# Reading a minibinder's interface with a STAS/SEC14 protein

The starting design is an 89-residue helical minibinder that sits against a methionine-rich helix of its target, a STAS/SEC14 domain-containing protein from Myxococcaceae. All structures and binding outcomes here are computed, not measured.

Target sequence: MGNVWTLGPHKVWFEEPDTVWLATDGVYDMKLLQEMRVLVLELKKTHPVLHHIVDARKGSGMSPDVRKLMGEHPDTLPFDSSVMYGSSFAMRTMVNMMSRAQELLGRKATIKFTMVATEEEARSWTAEQREAARAAKVS

Starting design: SDEELDAMISKAISEWMKLMTRFLKKARANGVDPEIADKYLDILNDPNEKQTIKNEISDLQFLQAMVTNKKKLDKELDKKIAKLKAAKQ

Modelled complex:
Amino acid sequence: MGNVWTLGPHKVWFEEPDTVWLATDGVYDMKLLQEMRVLVLELKKTHPVLHHIVDARKGSGMSPDVRKLMGEHPDTLPFDSSVMYGSSFAMRTMVNMMSRAQELLGRKATIKFTMVATEEEARSWTAEQREAARAAKVS
Amino acid sequence: SDEELDAMISKAISEWMKLMTRFLKKARANGVDPEIADKYLDILNDPNEKQTIKNEISDLQFLQAMVTNKKKLDKELDKKIAKLKAAKQ
């Protein structure tokens, strides 16, 4: 278990070798985004590949300004993959459909993203992304 | 009012679902990732899952953004399909 940071009501920690966890509690606002960016850029100096798991069970979504910024600049947090769990079926389904539609159109996804129901699914999906990135380097 | 907000939410969800269904059917018909399209069309065609989505989403601002983006997606899908047909010829 690596370092754990408390960012307002939220908790962030690093899980070796390459995973940044965020447990949201309430709204993901601009202050959280700014603090996450500082942390992630620092970790990128020694970890060029980072994966992100978000525990959203106590989350209340993103504030409108964060939603706009992340939509316009998805590279603001330079993760190689990001997965969220603990949101509702409806939110997960709508967001995943839109993400897949954008991928079908060839839009560059700076970050691979999906939403799943449980922590086990989030860990499994992240492992698939880690392996896919490793396989791409070999070819 | 609460009744007006609920009606706007319901209408936005229905519009999003119709636009997404049309998008997925068009993509499938043209060989653009048909397995993913089938998976999501199954959800959009299942009345219980549709009702679950309608019951759980209440953020009108989010829904309006989703509907707005869908009109752009239709144009971009048409361009991608035209490119695919040209590459096969």

The binder's Trp16, Met20 and Met66 gather around target Met94, Met97 and Met98. At one end of that helix, binder Glu56 hydrogen-bonds to the backbone; at the other, binder Phe23, Leu73 and Leu77 meet target Leu105.

Each candidate is made from the parent sequence, meaning the best design so far, and compared with it. Residues belong to the binder unless marked as the target's.

## Around target Arg67

Problem: I'm tempted to drop Ala65 to Glu from the panel. Would that mean missing a better predicted binder?

Solution: Yes, keep it; it is predicted to bind better. Ala65, on helix 4, has no steady target contact, whereas the longer, negatively charged glutamate forms a salt bridge with target Arg67, which likely explains the gain. Gln61 also picks up target Pro64, while Phe62 loses target Val95 and Glu76 loses target Leu105. Glu65 enters the parent sequence.

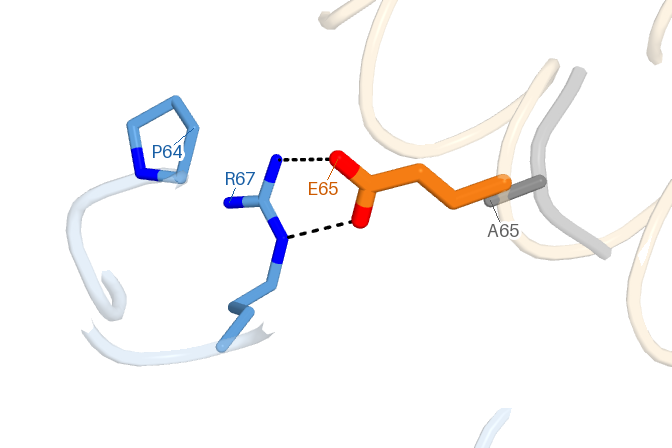
Ala65 to Glu, with the old side chain gray, the new one orange, and target Pro64 and Arg67 blue. Only one of the repeated predictions is pictured each time, with dashes for its possible hydrogen bonds; the text goes by what most predictions agree on, which may be fewer bonds.

Problem: True or false: Asp59 to Trp would outperform the parent sequence in predicted binding.

Solution: False, it is predicted to underperform badly. The loop residue Asp59 pairs with target Arg67, and the candidate has no reliable bound structure. Tryptophan removes the charge and may be too bulky for this loop.

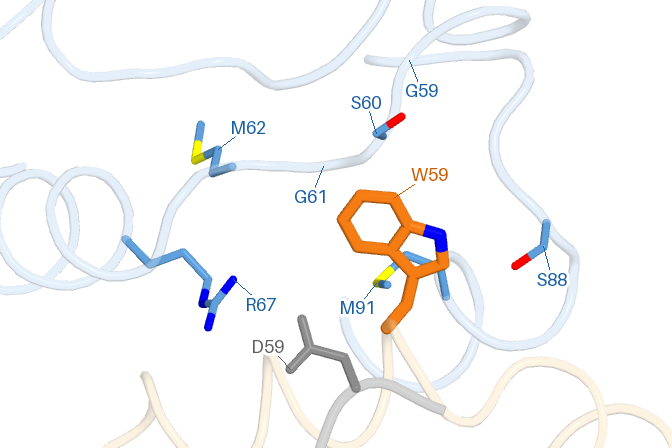
Asp59 to Trp, overlaid on the parent's pose near target Arg67, Ser88 and Met91.

## Along the target helix

Problem: Are Glu49 to Ile, Ile57 to Phe and Lys80 to Gln together likely to strengthen binding?

Solution: No, predicted binding is far weaker. In the parent sequence, Glu49 touches target Phe89, Ile57 nestles against target Ala90, Met91 and Met94, and Lys80 meets target Leu105. The new contacts are uncertain, and no single edit can be blamed.

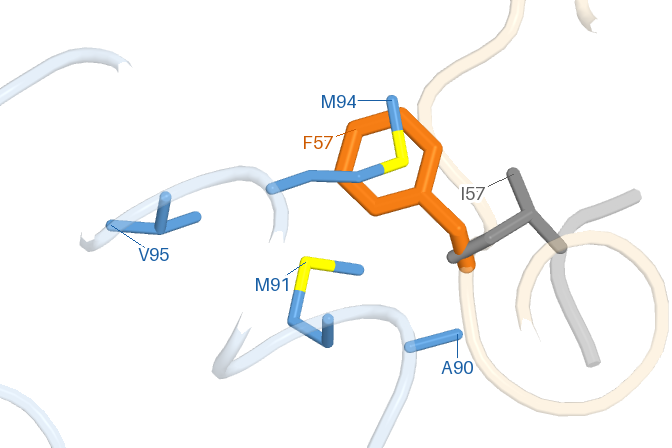
Ile57 to Phe, overlaid on the parent's pose beside target Ala90, Met91 and Met94.

Problem: Evaluate Leu63 to Glu: better binder, worse binder, or equivalent?

Solution: A far worse binder, as modelled. Leu63, on helix 4, rests on target Met94. The candidate cannot be placed reliably, but a charge plausibly suits this greasy surface poorly.

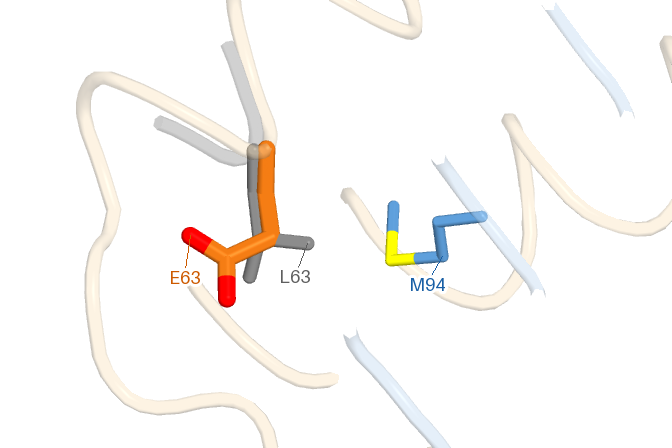
Leu63 to Glu beside target Met94.

Problem: Would dropping Tyr40 to Leu mean missing a better binder?

Solution: No, drop it; predicted binding declines sharply. From helix 2, Tyr40 spans target Met97 and Arg100. Leucine may lack the ring's reach and flat face, though no trustworthy pose shows this.

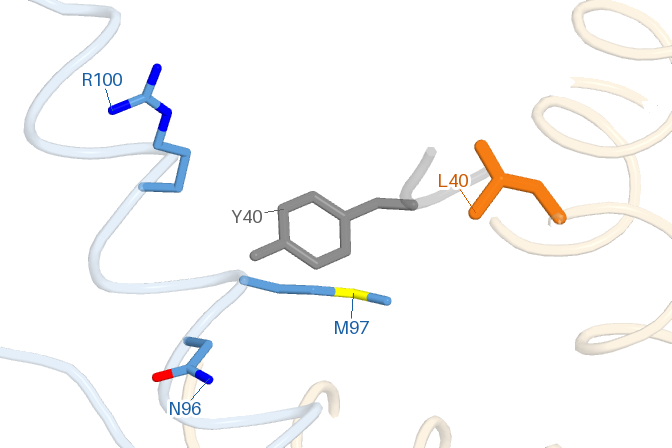
Tyr40 to Leu, overlaid on the parent's pose near target Met97 and Arg100.

Problem: True or false: combining Trp16 to Ile, Asp33 to Trp and Glu65 to Asp would beat the parent sequence.

Solution: False, it is predicted to fall far behind. Trp16 covers target Met94, Met97 and Met98, while Asp33 and Glu65 form salt bridges with target Arg100 and Arg67, respectively. Lost packing or lost charge pairing could be responsible; the candidate's placement is unresolved.

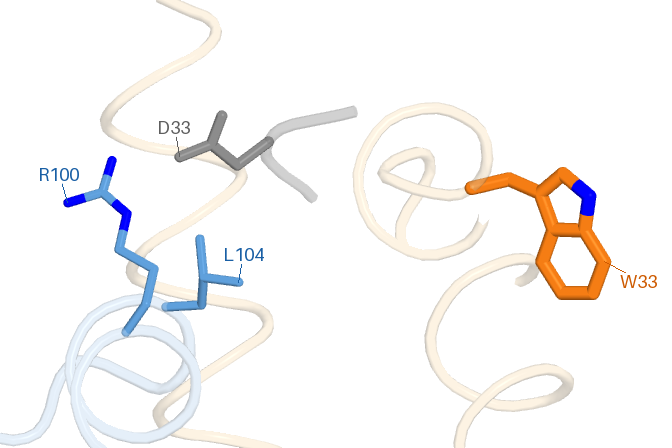
Asp33 to Trp, overlaid on the parent's pose near target Arg100 and Leu104.

## The helix tip and the methionine face

Problem: Are Ile36 to Lys, Glu56 to His and Glu76 to Pro likely to strengthen binding as a set?

Solution: No, they are expected to weaken it greatly. Ile36 lies against target Arg100, Glu56 bonds to the backbone of target Phe89 and Ala90, and Glu76 pairs with target Arg107. No dependable pose emerges. Charge repulsion, lost hydrogen bonds and a proline distorting helix 4 are all possible causes.

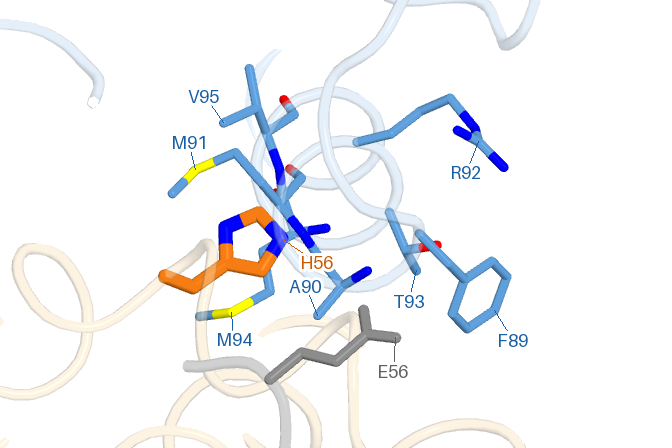
Glu56 to His, overlaid on the parent's pose near target Phe89, Ala90 and Thr93.

Problem: Evaluate Ile43 to Met, Glu56 to His and Phe62 to Glu together: better, worse, or equivalent?

Solution: Far worse, by prediction. Ile43 touches target Met97, and Phe62 covers target Arg67, Met91 and Met94. Replacing Glu56 or putting a charge beside methionines could each hurt, but the edits cannot be separated and the new contacts are unknown.

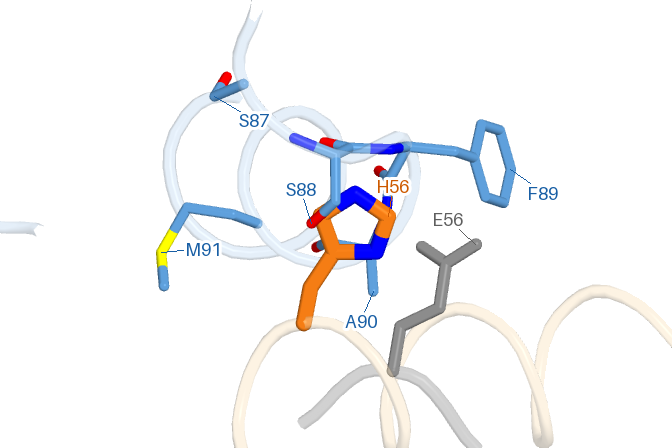
Glu56 to His, overlaid on the parent's pose near target Ser88, Phe89 and Ala90.

Problem: Suppose I leave out Leu44 to Met. Do I miss a better binder?

Solution: No, computed binding falls steeply. Leu44, on helix 2, contacts target Met97, and the candidate finds no convincing pose. The contacts do not explain why so mild an edit costs so much.

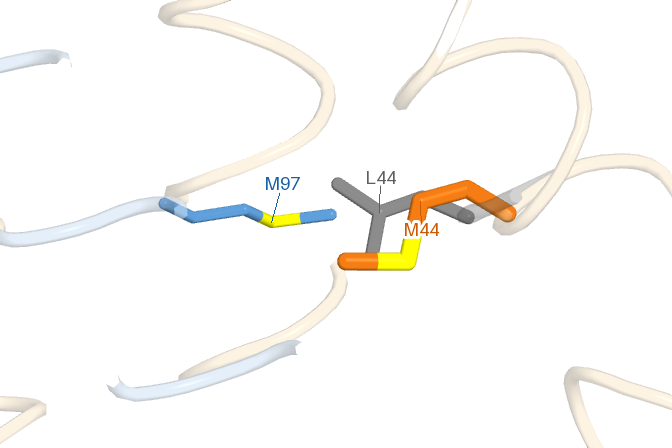
Leu44 to Met beside target Met97.

Problem: True or false: Glu56 to Leu would outperform the parent sequence.

Solution: False, its predicted binding is much poorer. Glu56, on helix 3, hydrogen-bonds to the backbone of target Phe89 and Ala90, which a leucine side chain cannot do. Although the new pose is uncertain, this lone edit suggests that capping the target helix matters.

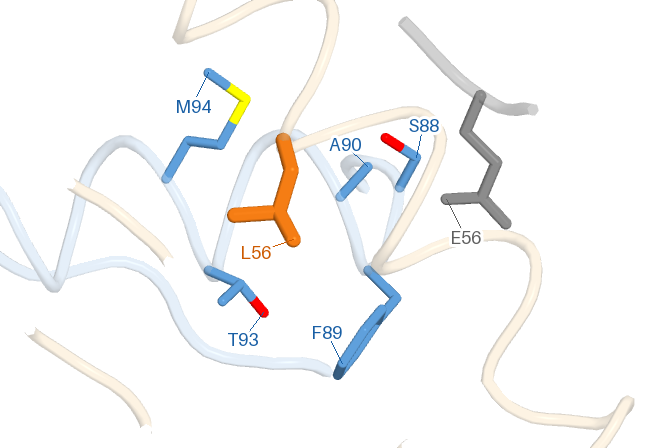
Glu56 to Leu, overlaid on the parent's pose near target Phe89 and Ala90.

Problem: Is the trio Ile43 to Val, Leu63 to Glu and Glu76 to Lys likely to strengthen binding?

Solution: No, modelled binding is far weaker. The edits shorten a side chain at target Met97, put a charge by target Met94 and reverse the charge facing target Arg107, leaving no reliable pose. Leu63 to Glu is damaging alone and could suffice here.

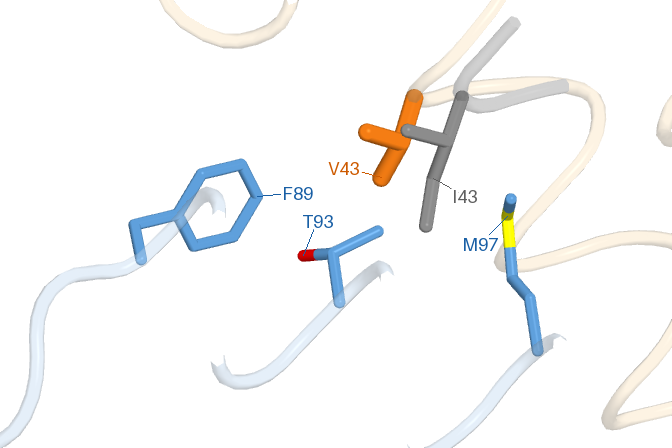
Ile43 to Val near target Phe89, Thr93 and Met97.

Problem: Evaluate Lys70 to Ile: better binder, worse binder, or equivalent?

Solution: A far better predicted binder. Both side chains touch target Met98 from helix 4, so the gain probably comes from giving that methionine an uncharged, hydrophobic neighbour. Elsewhere, Glu76 regains target Leu105 and Met20 loses target Met98. Ile70 joins Glu65 in the parent sequence.

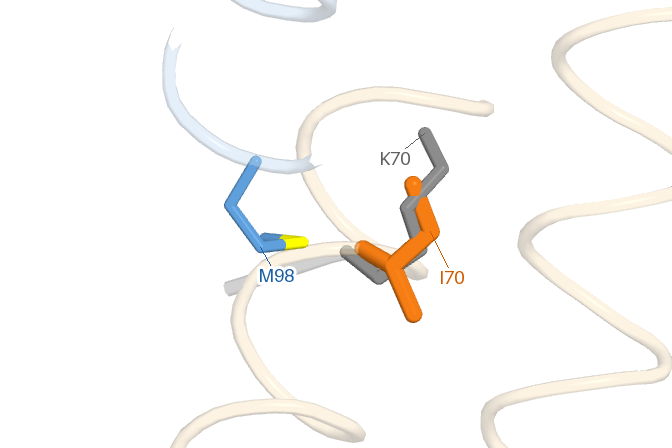
Lys70 to Ile beside target Met98.

## From the methionines to target Leu104 and Leu105

Problem: I'm tempted to drop the candidate with Trp16 to Phe, Val32 to Trp and Asp33 to Arg. Would I miss a better binder?

Solution: No, it is predicted to bind about the same. Phe16 keeps target Met94 but loses target Met97 and Met98. In the loop, Trp32 only grazes target Leu104, while Arg33 maintains contact with it. Ile70 and Lys80 lose their contacts, but new ones, including Asn69 with target Met98, may compensate. The parent sequence stays.

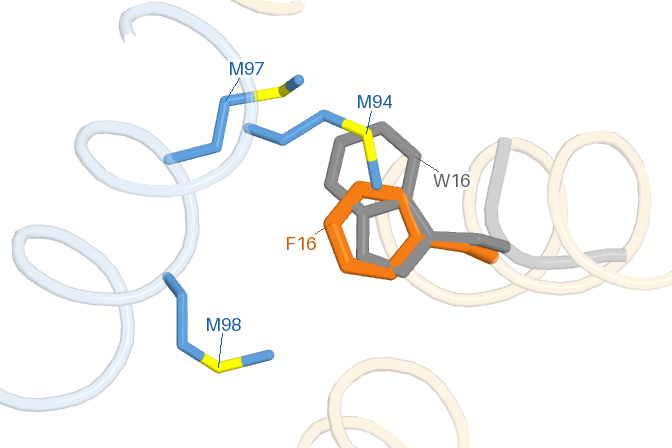
Trp16 to Phe near target Met94, Met97 and Met98.

Problem: True or false: Val32 to Gly, Glu49 to Leu and Phe62 to Trp would together beat the parent sequence.

Solution: True, predicted binding improves. The larger Trp62 keeps the phenylalanine's contacts and adds target Val95. Gly32 largely withdraws from target Leu104, which Ala27 and Ile36 now meet, and Leu49 scarcely reaches target Phe89. Losses include Asp59's salt bridge, so that pairing appears dispensable. Broader aromatic packing may help, but no edit is isolated. All three enter the parent sequence.

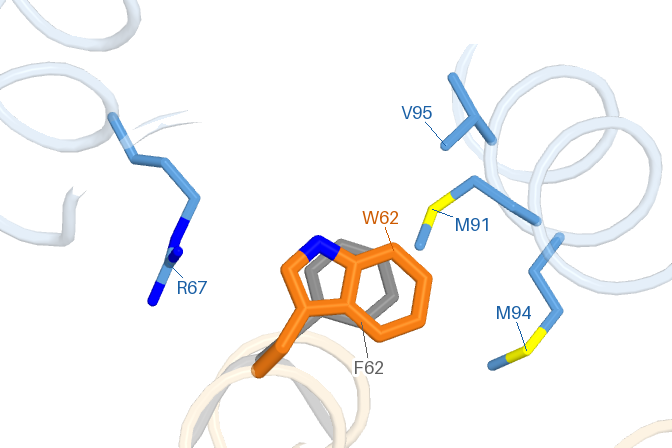
Phe62 to Trp near target Arg67, Met91, Met94 and Val95.

Problem: Is Leu73 to Val likely to strengthen binding?

Solution: No, the prediction is neutral. On helix 4, the shorter valine keeps target Leu105 and gives up target Gln102, while Trp16 loses target Met98. Those losses seem tolerable, but the edit is not carried forward.

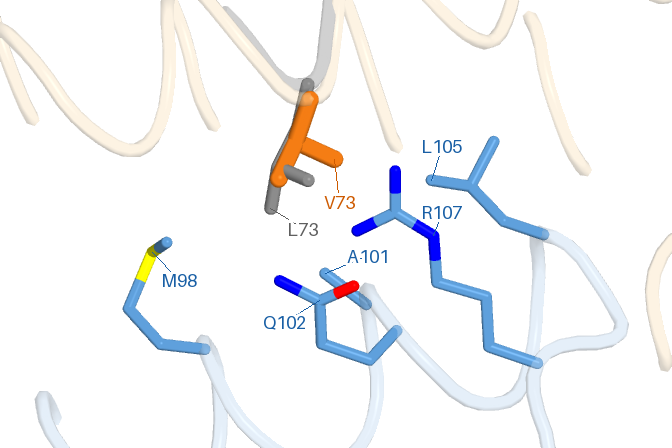
Leu73 to Val near target Gln102 and Leu105.

Problem: Evaluate Leu24 to Phe, Ile43 to Asn and Leu63 to His together: better, worse, or equivalent?

Solution: A worse binder, as computed. Leu24 only brushes target Leu104, whereas Phe24 settles against target Met97, Ala101 and Leu104. However, Asn43 nearly loses target Met97, and His63 offers target Met94 a more polar partner. The added polarity may outweigh the new packing. The parent sequence is unchanged.

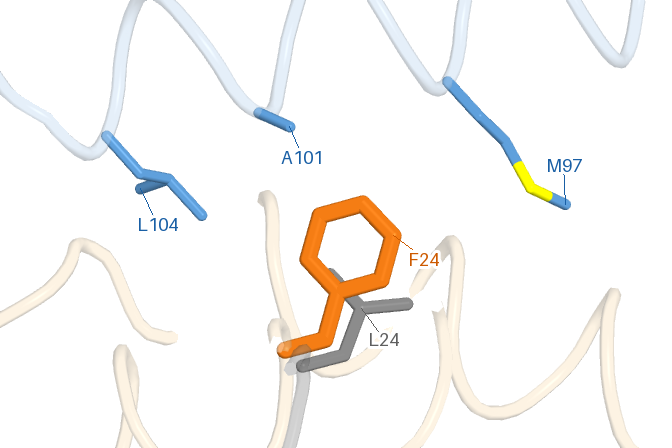
Leu24 to Phe near target Met97, Ala101 and Leu104.

## The whole interface

The best design carries Val32 to Gly, Glu49 to Leu, Phe62 to Trp, Ala65 to Glu and Lys70 to Ile, and is predicted to bind far better than the start.

Its sequence: SDEELDAMISKAISEWMKLMTRFLKKARANGGDPEIADKYLDILNDPNLKQTIKNEISDLQWLQEMVTNIKKLDKELDKKIAKLKAAKQ

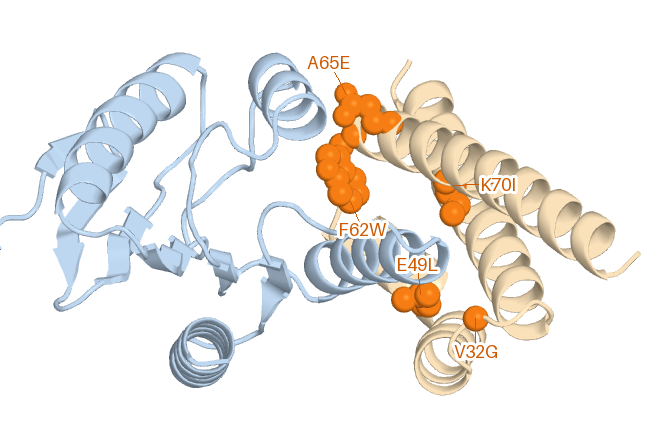
The final complex, with the target pale blue, the binder pale orange and side chains that differ from the start as orange spheres.

The predictions favor a hydrophobic cover over the target's methionines: Tyr40 and Leu44 at target Met97, Leu63 at target Met94, and Ile70 at target Met98. Aromatic rings at binder positions 16 and 62 also appear suitable, though that evidence comes from combined edits. At the edges, the predictions favor glutamates, with Glu56 capping the target helix and Glu65 pairing with target Arg67.

Binder positions 32, 33, 49 and 73 allow some variation. The edits to avoid are those that put a negative charge at 63, tryptophan at 59 or a nonpolar side chain at 56. Hydrophobicity alone is not enough, since leucine at 40 and methionine at 44 each sharply weaken predicted binding.